# Minibinder variants against a Pseudonocardia HNH endonuclease

Target, an HNH endonuclease from Pseudonocardia: MNRSEQDERERLFAAQVRALVWSGAVEAFGAVRHEDPIEGYQVLTRSRLDNPLAGVTAALVARNAAARQLAEFAESARAAGRSWDEIGAALGLDSAGDGGGRSRAELAFEWLVEGREPQPEPDRWPSFRAPTTSWRCATCGQRVTDRGPYESHPDDNEDGHAEACARHRADVRAWVRRTGWEDDQ

Starting binder: GEKLEKIANVLRRAALFVGEAKIVEEILEKYPDPQVKLEALLRAAGADSEEFFIYEKELKEVLAE

Computed backbone of the complex, before any changes:
């Protein structure tokens, strides 16, 4: 099987897992699925959950179930005489390990037994930037950089809202009420 | 011929995401246009936009040959 065919099989399996998570969000966690039309297409729609938090819950349940299966199969492989290196290969880990002195076998053991999932290739330089994510604000339509919940003031945690964004302004007003600081004069 | 076989291949692979042969047959019979067939297959499968873009790109390349 070539790389392209393997990639397609993996996408097919992932799509089945996605479908299960969406079904769980609706059937077990109370979300309603909507189909929104897409400009330029006759029948294609974009699915949306009215309650994305139900999707988070369903995905977490699925992830935890898969993690239990992973642990069970690793134990079965070990009981059947397979090495931690062979388990590492099945996990898709590089045969050279992390390149910094940790073998593939050590990475597999630390991942599945200690809960230390390997990071993507270790950064040769320390990262000078904290992790971020981004999303499009439903209120102002702008792409927002989200630095996480580590600061008090909304401007320190989020960047990119439109100046007049009602959501962002409400967050700042709530911060002022909570802290008692006069924000801008 | 060759072009038609390539179109059928793309649609057949997308149809695997649907999983039910009867639904696939109904879609293929209902929609004559290959682009619309692909849309219907991926909607029935619940595929997200990433899977659609992969198969849409392949189909467009075949149709442009």
């Amino acid at each position: 099987m070539n790389r392209s065919e393997q990639d397609e099989r993996e996408r097919l399996f992932a799509a089945q897992v996605r479908a299960l998570v969406w079904s769980g969000a609706v059937e077990a966690f109370g979300a309603v699925r909507h189909e929104d039309p897409i400009e330029g297409y006759q029948v294609l729609t974009r699915s949306r959950l009215d309650n994305p938090l139900a999707g988070v819950t369903a995905a977490l349940v699925a992830r935890n179930a898969a993690a239990r299966q992973l642990a069970e199969f690793a134990e079965s492989a070990r009981a059947a005489g397979r090495s931690w290196d062979e388990i590492g290969a099945a996990l898709g880990l590089d045969s050279a390990g992390d390149g910094g002195g940790r073998s593939r076998a050590e990475l597999a053991f630390e991942w599945l037994v200690e809960g230390r999932e390997p990071q993507p290739e270790p950064d040769r330089w320390p990262s000078f930037r904290a992790p971020t994510t981004s999303w499009r604000c439903a209120t102002c339509g702008q792409r927002v950089t989200d630095r996480g919940p580590y600061e008090s003031h909304p401007d320190d945690n989020e960047d990119g809202h439109a100046e007049a964004c009602a959501r962002h302004r409400a967050d700042v007003r709530a911060w002022v009420r909570r802290t008692g600081w006069e924000d801008d004069q | 011929g060759e072009k038609l076989e390539k179109i059928a291949n793309v649609l057949r692979r997308a149809a695997l995401f649907v999983g039910e042969a009867k639904i696939v047959e109904e879609i293929l019979e209902k929609y004559p246009d290959p682009q619309v067939k692909l849309e219907a297959l991926l909607r029935a499968a619940g595929a997200d936009s990433e899977e659609f873009f992969i198969y849409e790109k392949e189909l467009k390349e075949v149709l442009a040959e």

All structures and binding changes described here were computed, not measured.

## 1. R13L and Y31M

According to the prediction, R13L with Y31M greatly decreased binding to the target, so the starting binder remained the current lead. Binder R13, in helix 1, had formed a salt bridge with target E8, while binder Y31 had rested against target V43. The mutant could not be placed reliably on the target. Leucine cannot pair with a carboxylate, which may explain the drop, although losing the aromatic ring could also have mattered.

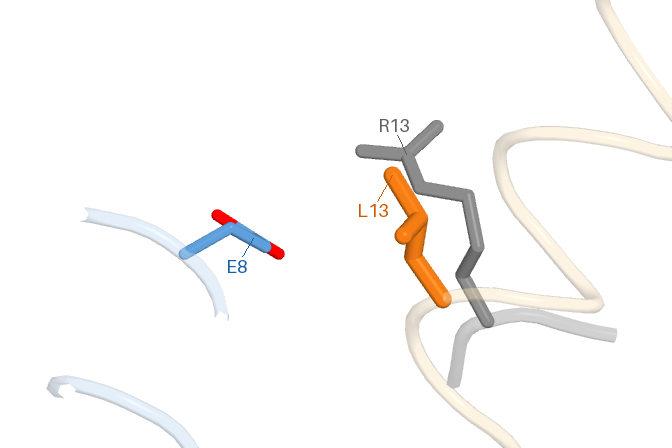
R13L beside target E8, with the old side chain gray, the new one orange and the target blue. Here and below, any dashes link polar atoms that lie close in one sampled model; the description keeps to bonds found in a majority of the models.

## 2. E39I, R43W and D48L

E39I, R43W and D48L likely made a far poorer binder than the current lead and were dropped. Binder E39 had hydrogen-bonded to the backbone of target Q42, V43 and L44, and binder R43 to that of target V43. Binder D48 had only grazed target R18. No dependable complex emerged, plausibly because isoleucine offers nothing to exposed backbone amides and tryptophan is a bulky substitute for a flexible arginine.

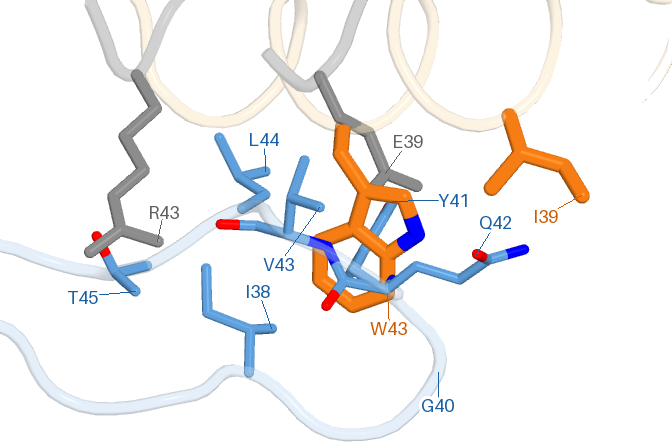
R43W and E39I overlaid on the lead's pose, with target I38 and G40 through T45.

## 3. F17A and E51Q

What F17A and E51Q produced was much weaker predicted binding, and neither was kept. Binder F17 had lain across R11, L12 and A15 on a target helix, whereas binder E51 had only brushed target R11 and A15. The mutant's position was uncertain. Removing the phenyl ring seemed the likelier cause, since alanine covers little nonpolar surface.

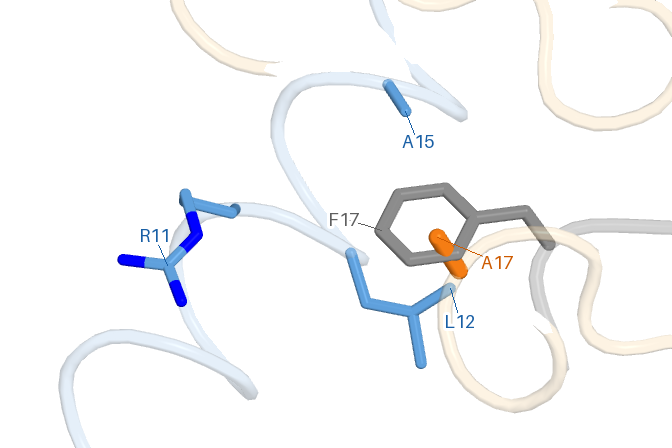
F17A with target R11, L12 and A15.

## 4. V36L, A40G and R43K

As modelled, V36L, A40G and R43K together increased binding, and this mutant became the current lead. All lay in binder helix 3. V36 had touched target V43, while the longer leucine met target Q42. Binder K43 gave up arginine's backbone hydrogen bond but lay along target V43, L44 and T45. Binder position 40 hardly reached target V43 before or after. A better fit against this target loop may have been responsible, but no single replacement could be credited.

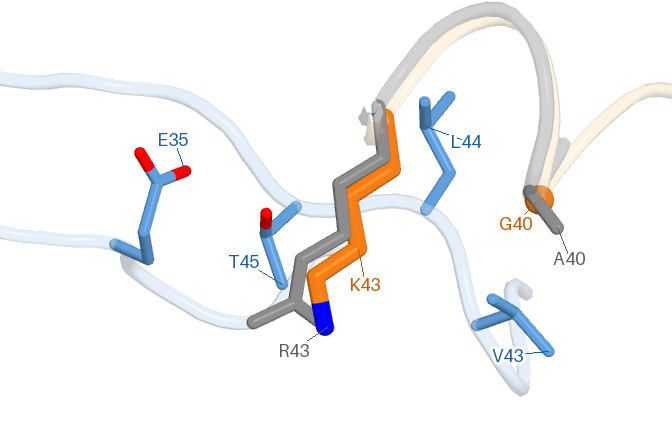
R43K and A40G with target E35, V43, L44 and T45.

## 5. G40A and E51D

G40A and E51D gave a predicted better binder than the current lead, and both were carried forward. Where binder E51 had skimmed target R11 and A15, the shorter D51 formed a salt bridge with R11. Binder position 40 remained at the fringe of target V43. The gain may have come from a better-placed carboxylate, from alanine's stronger preference for a helix, or from both.

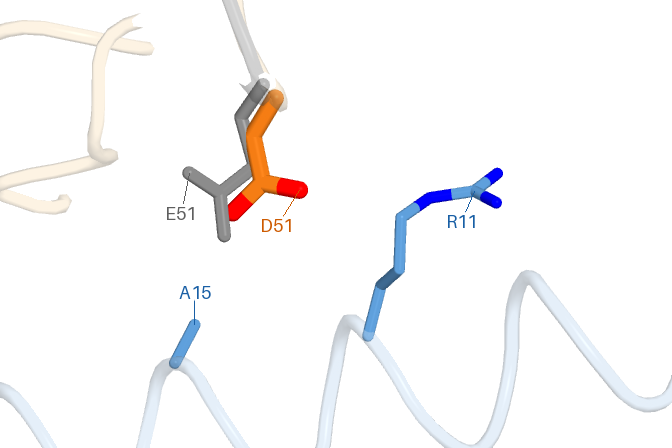
E51D with target R11 and A15.

## 6. K43E, G46N and A47S

K43E, G46N and A47S produced far weaker computed binding and were set aside. Binder K43 had lined target V43 through T45. In the following binder loop, the G46 backbone had hydrogen-bonded to target R18, which binder A47 scarcely touched. With no trustworthy placement of the mutant, the cause stayed open: the charge reversal may have been unfavorable, or the turn may have depended on glycine's flexibility.

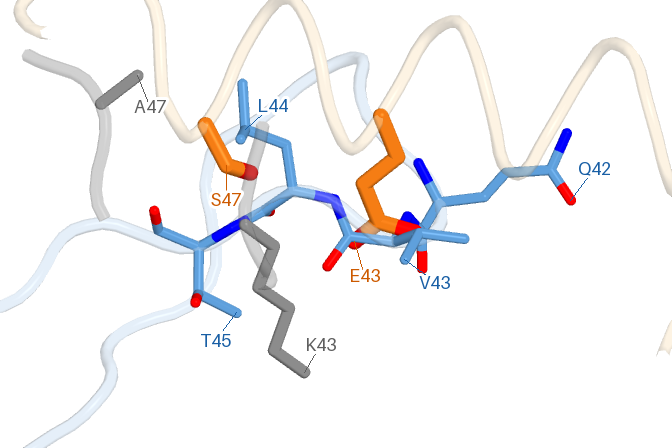
K43E and A47S overlaid on the lead's pose, with target Q42 through T45.

## 7. E39F, K43L and F52W

According to the prediction, E39F, K43L and F52W sharply decreased binding, leaving the current lead in place. The original residues had all gripped the target loop from Y41 to T45, with binder F52 against target Y41 and L44. The mutant found no convincing position. Phenylalanine cannot reproduce the hydrogen bonds of binder E39, and tryptophan may have crowded the loop.

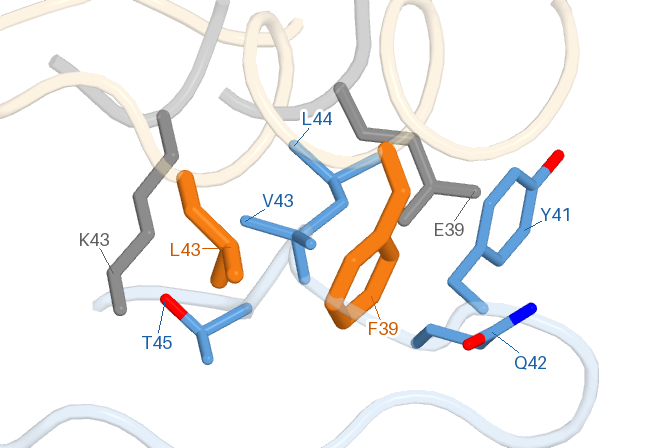
E39F and K43L overlaid on the lead's pose, with target Y41 through T45.

## 8. F17L, L36D and K43E

With F17L, L36D and K43E, the mutant was expected to bind far more poorly than the current lead and was discarded. Binder F17 had covered target R11, L12 and A15, binder L36 had met target Q42, and binder K43 had followed target V43 through T45. The new contacts could not be read reliably. Placing more carboxylates near binder E39 may have strained helix 3 and made its face costly to bury.

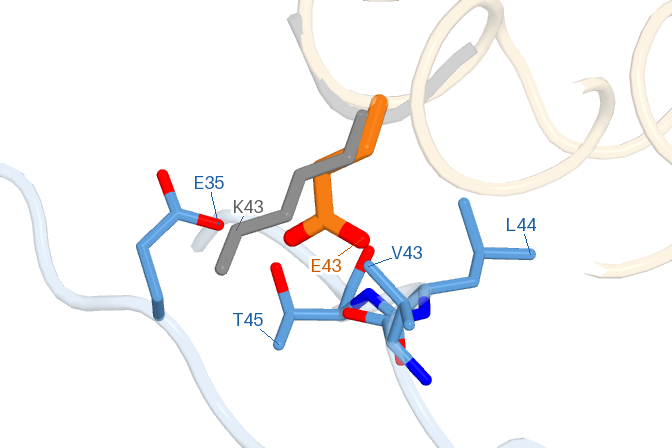
K43E overlaid on the lead's pose, with target E35, V43, L44 and T45.

## 9. L16F, E39L and K43Q

What L16F, E39L and K43Q produced was much weaker modelled binding, so the current lead stood. Binder L16 had sat against target L12, while binder E39 and K43 had held the target loop. The mutant had no well-defined docking. Leucine is close to glutamate in size but cannot accept hydrogen bonds through its side chain, a plausible cause that the other replacements left unconfirmed.

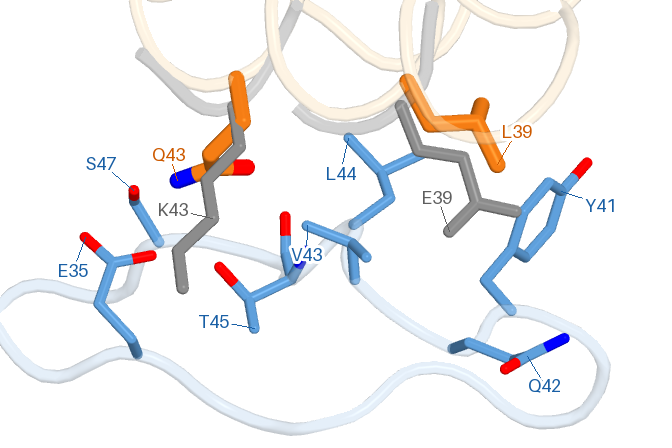
E39L and K43Q overlaid on the lead's pose, with target E35, Y41 through T45, and S47.

## 10. E39P, G46L and D48F

In the computed comparison, E39P, G46L and D48F greatly decreased binding, and none was retained. Binder E39 had bonded to the target loop's backbone, while binder G46 and, in this lead, D48 had both engaged target R18. No credible arrangement was obtained. Proline removed the carboxylate and may have bent helix 3, and the bulky newcomers may have distorted the loop after it.

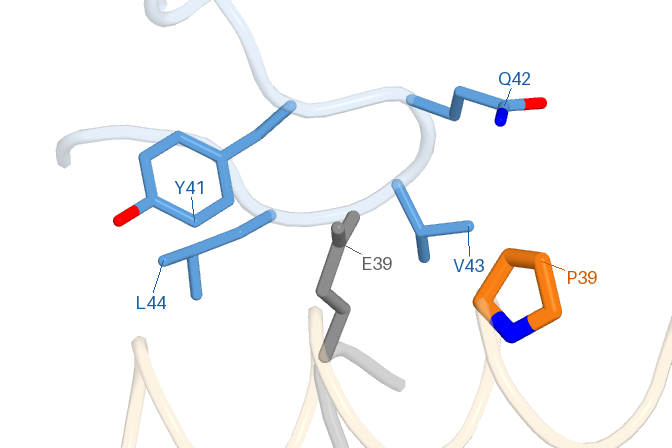
E39P overlaid on the lead's pose, with target Y41 through L44.

## 11. R13M, D51K and I54E

R13M, D51K and I54E gave a predicted much poorer binder than the current lead and went no further. Binder R13 and D51 had formed salt bridges with target E8 and R11, respectively, and binder I54 had leaned on R11. The mutant's placement was unresolved. Lost charge pairing was a reasonable explanation, since methionine is neutral and lysine would tend to repel the target arginine.

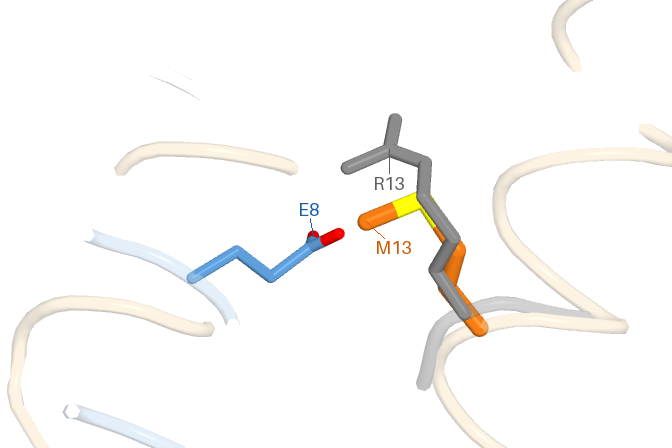
R13M overlaid on the lead's pose, with target E8.

## 12. F17L, Q35R and Y55L

F17L, Q35R and Y55L produced far weaker predicted binding and were not adopted. Binder F17 had covered the target helix around L12, binder Y55 had hydrogen-bonded to target E8, and binder Q35 had made only glancing contact with target Y41. The complex was too uncertain to interpret. Exchanging aromatic rings for leucines, and losing the tyrosine hydroxyl, may have loosened the hold on that helix.

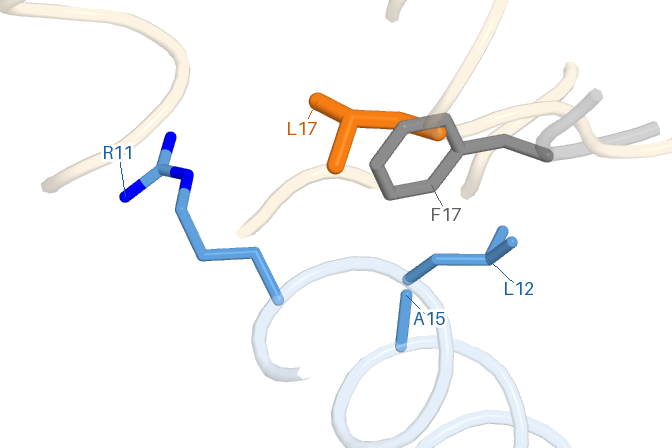
F17L with target R11, L12 and A15.

## 13. L16R, L36V and K43R

As modelled, L16R, L36V and K43R decreased binding, and the current lead was kept. Binder R16 traded leucine's contact with target L12 for a salt bridge to target E8. Binder V36 touched target Q42 and V43, and binder R43 hydrogen-bonded to target T45 and the V43 backbone. The added polar contacts perhaps failed to repay the lost nonpolar packing, particularly as target E8 already had partners. Shortening binder position 36 may also have contributed.

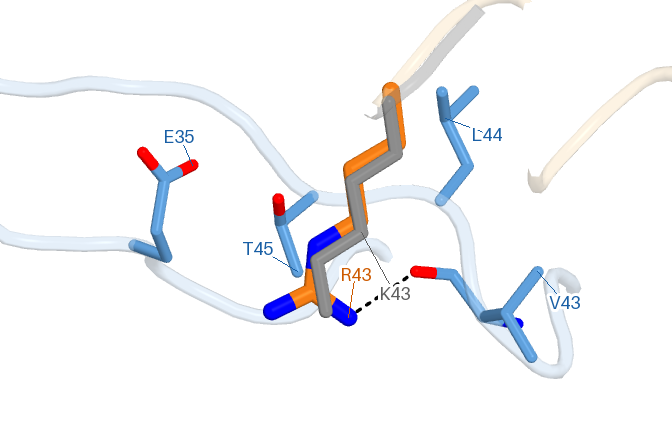
K43R with target E35, V43, L44 and T45.

## 14. K43R and S49V

K43R and S49V gave a predicted far better binder than the current lead, and this mutant took its place. Binder S49 had lacked a stable partner, whereas V49 nestled against target I38 and R46. Binder R43 lost lysine's contact with target L44 but hydrogen-bonded to the target V43 backbone. Elsewhere, the binder G46 backbone gained a hydrogen bond to target R33, and binder F53 and Y55 settled against target Y41 and E8, respectively.

Valine plausibly extended the nonpolar interface and helped seat helix 4. K43R had also appeared in mutant 13, but with different companions, so its share could not be separated.

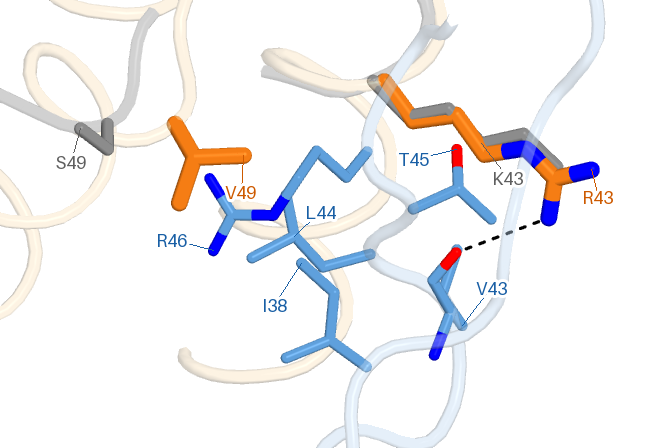
K43R and S49V with target I38 and V43 through R46.

## 15. A21E, I23T and D48A

What A21E, I23T and D48A produced was essentially unaltered predicted binding, and the current lead stayed. Binder positions 21 and 23, in helix 2, made no lasting target contact in either form. Binder A48 rested on target R18 as D48 had, suggesting that this contact did not require a negative charge.

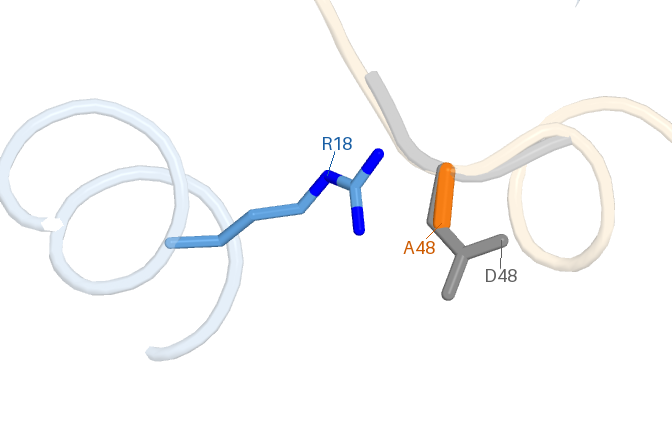
D48A with target R18.

## 16. R13N and F53R

According to the prediction, R13N and F53R strongly decreased binding, and both were rejected. Binder N13, short and neutral, lost the salt bridge and hardly reached target E8. Binder R53 did not keep phenylalanine's contact with target Y41. Binder Y55 also lost its hold on target E8, and binder G46 its bond to target R33. These wider losses suggested a shift in how the binder sat, which either replacement could have caused.

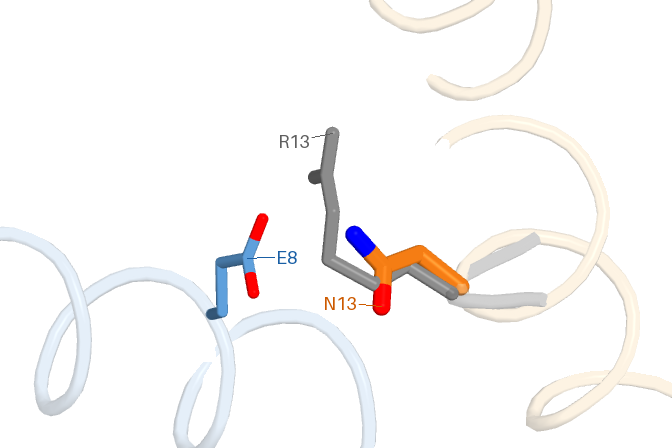
R13N with target E8.

## 17. D48L and D51P

With D48L and D51P, the mutant was expected to be a much poorer binder than the current lead and was not kept. Binder D48 had rested on target R18, while binder D51 only brushed target R11 and A15 in this lead. No reliable complex was predicted, and those modest contacts did little to explain the drop. Proline may have disturbed helix 4, or leucine may have been too large where alanine had fitted.

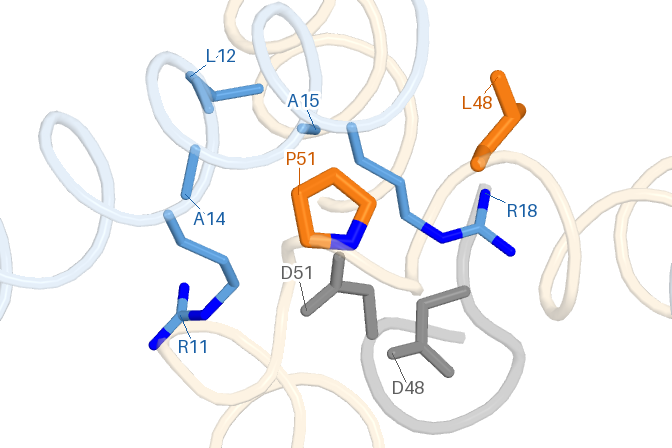
D48L and D51P overlaid on the lead's pose, with target R11, L12, A14, A15 and R18.

## The final design and what the predictions favored

Mutant 14 ranked best overall, with predicted binding far above that of the starting binder. Its net replacements were V36L, S49V and E51D.

Final binder: GEKLEKIANVLRRAALFVGEAKIVEEILEKYPDPQLKLEALLRAAGADVEDFFIYEKELKEVLAE

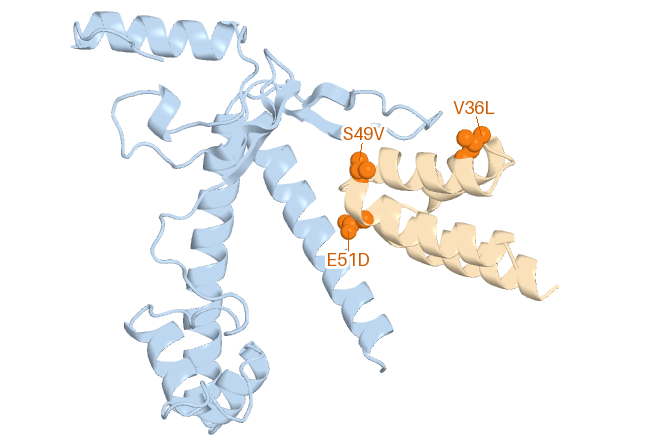
The final complex, with the target pale blue, the binder pale orange and side chains that differ from the start as orange spheres.

Against the target helix, the predictions favored nonpolar packing bordered by polar partners. Binder L16 and F17 covered the patch at target L12 and A15, binder I54 leaned on target R11, and binder R13 and Y55 offered a positive charge and a hydrogen bond to target E8. Aspartate suited binder position 51, although its salt bridge did not persist.

Along the target loop, they favored a carboxylate at binder position 39 for the backbone of target Q42 through L44, supported by leucine at binder position 36 and arginine or lysine at 43. Binder F52, F53 and E56 surrounded target Y41 with aromatic packing and a hydrogen bond. The small nonpolar binder V49 met target I38 and R46, and binder G46 presented its backbone to target R18 and R33.

The predictions disfavored mutants that made binder position 39 nonpolar, neutralized 13, made 43 acidic, removed interface aromatics, enlarged G46 or put proline in a helix. Because every mutant combined replacements, these preferences remained inferences about the individual positions.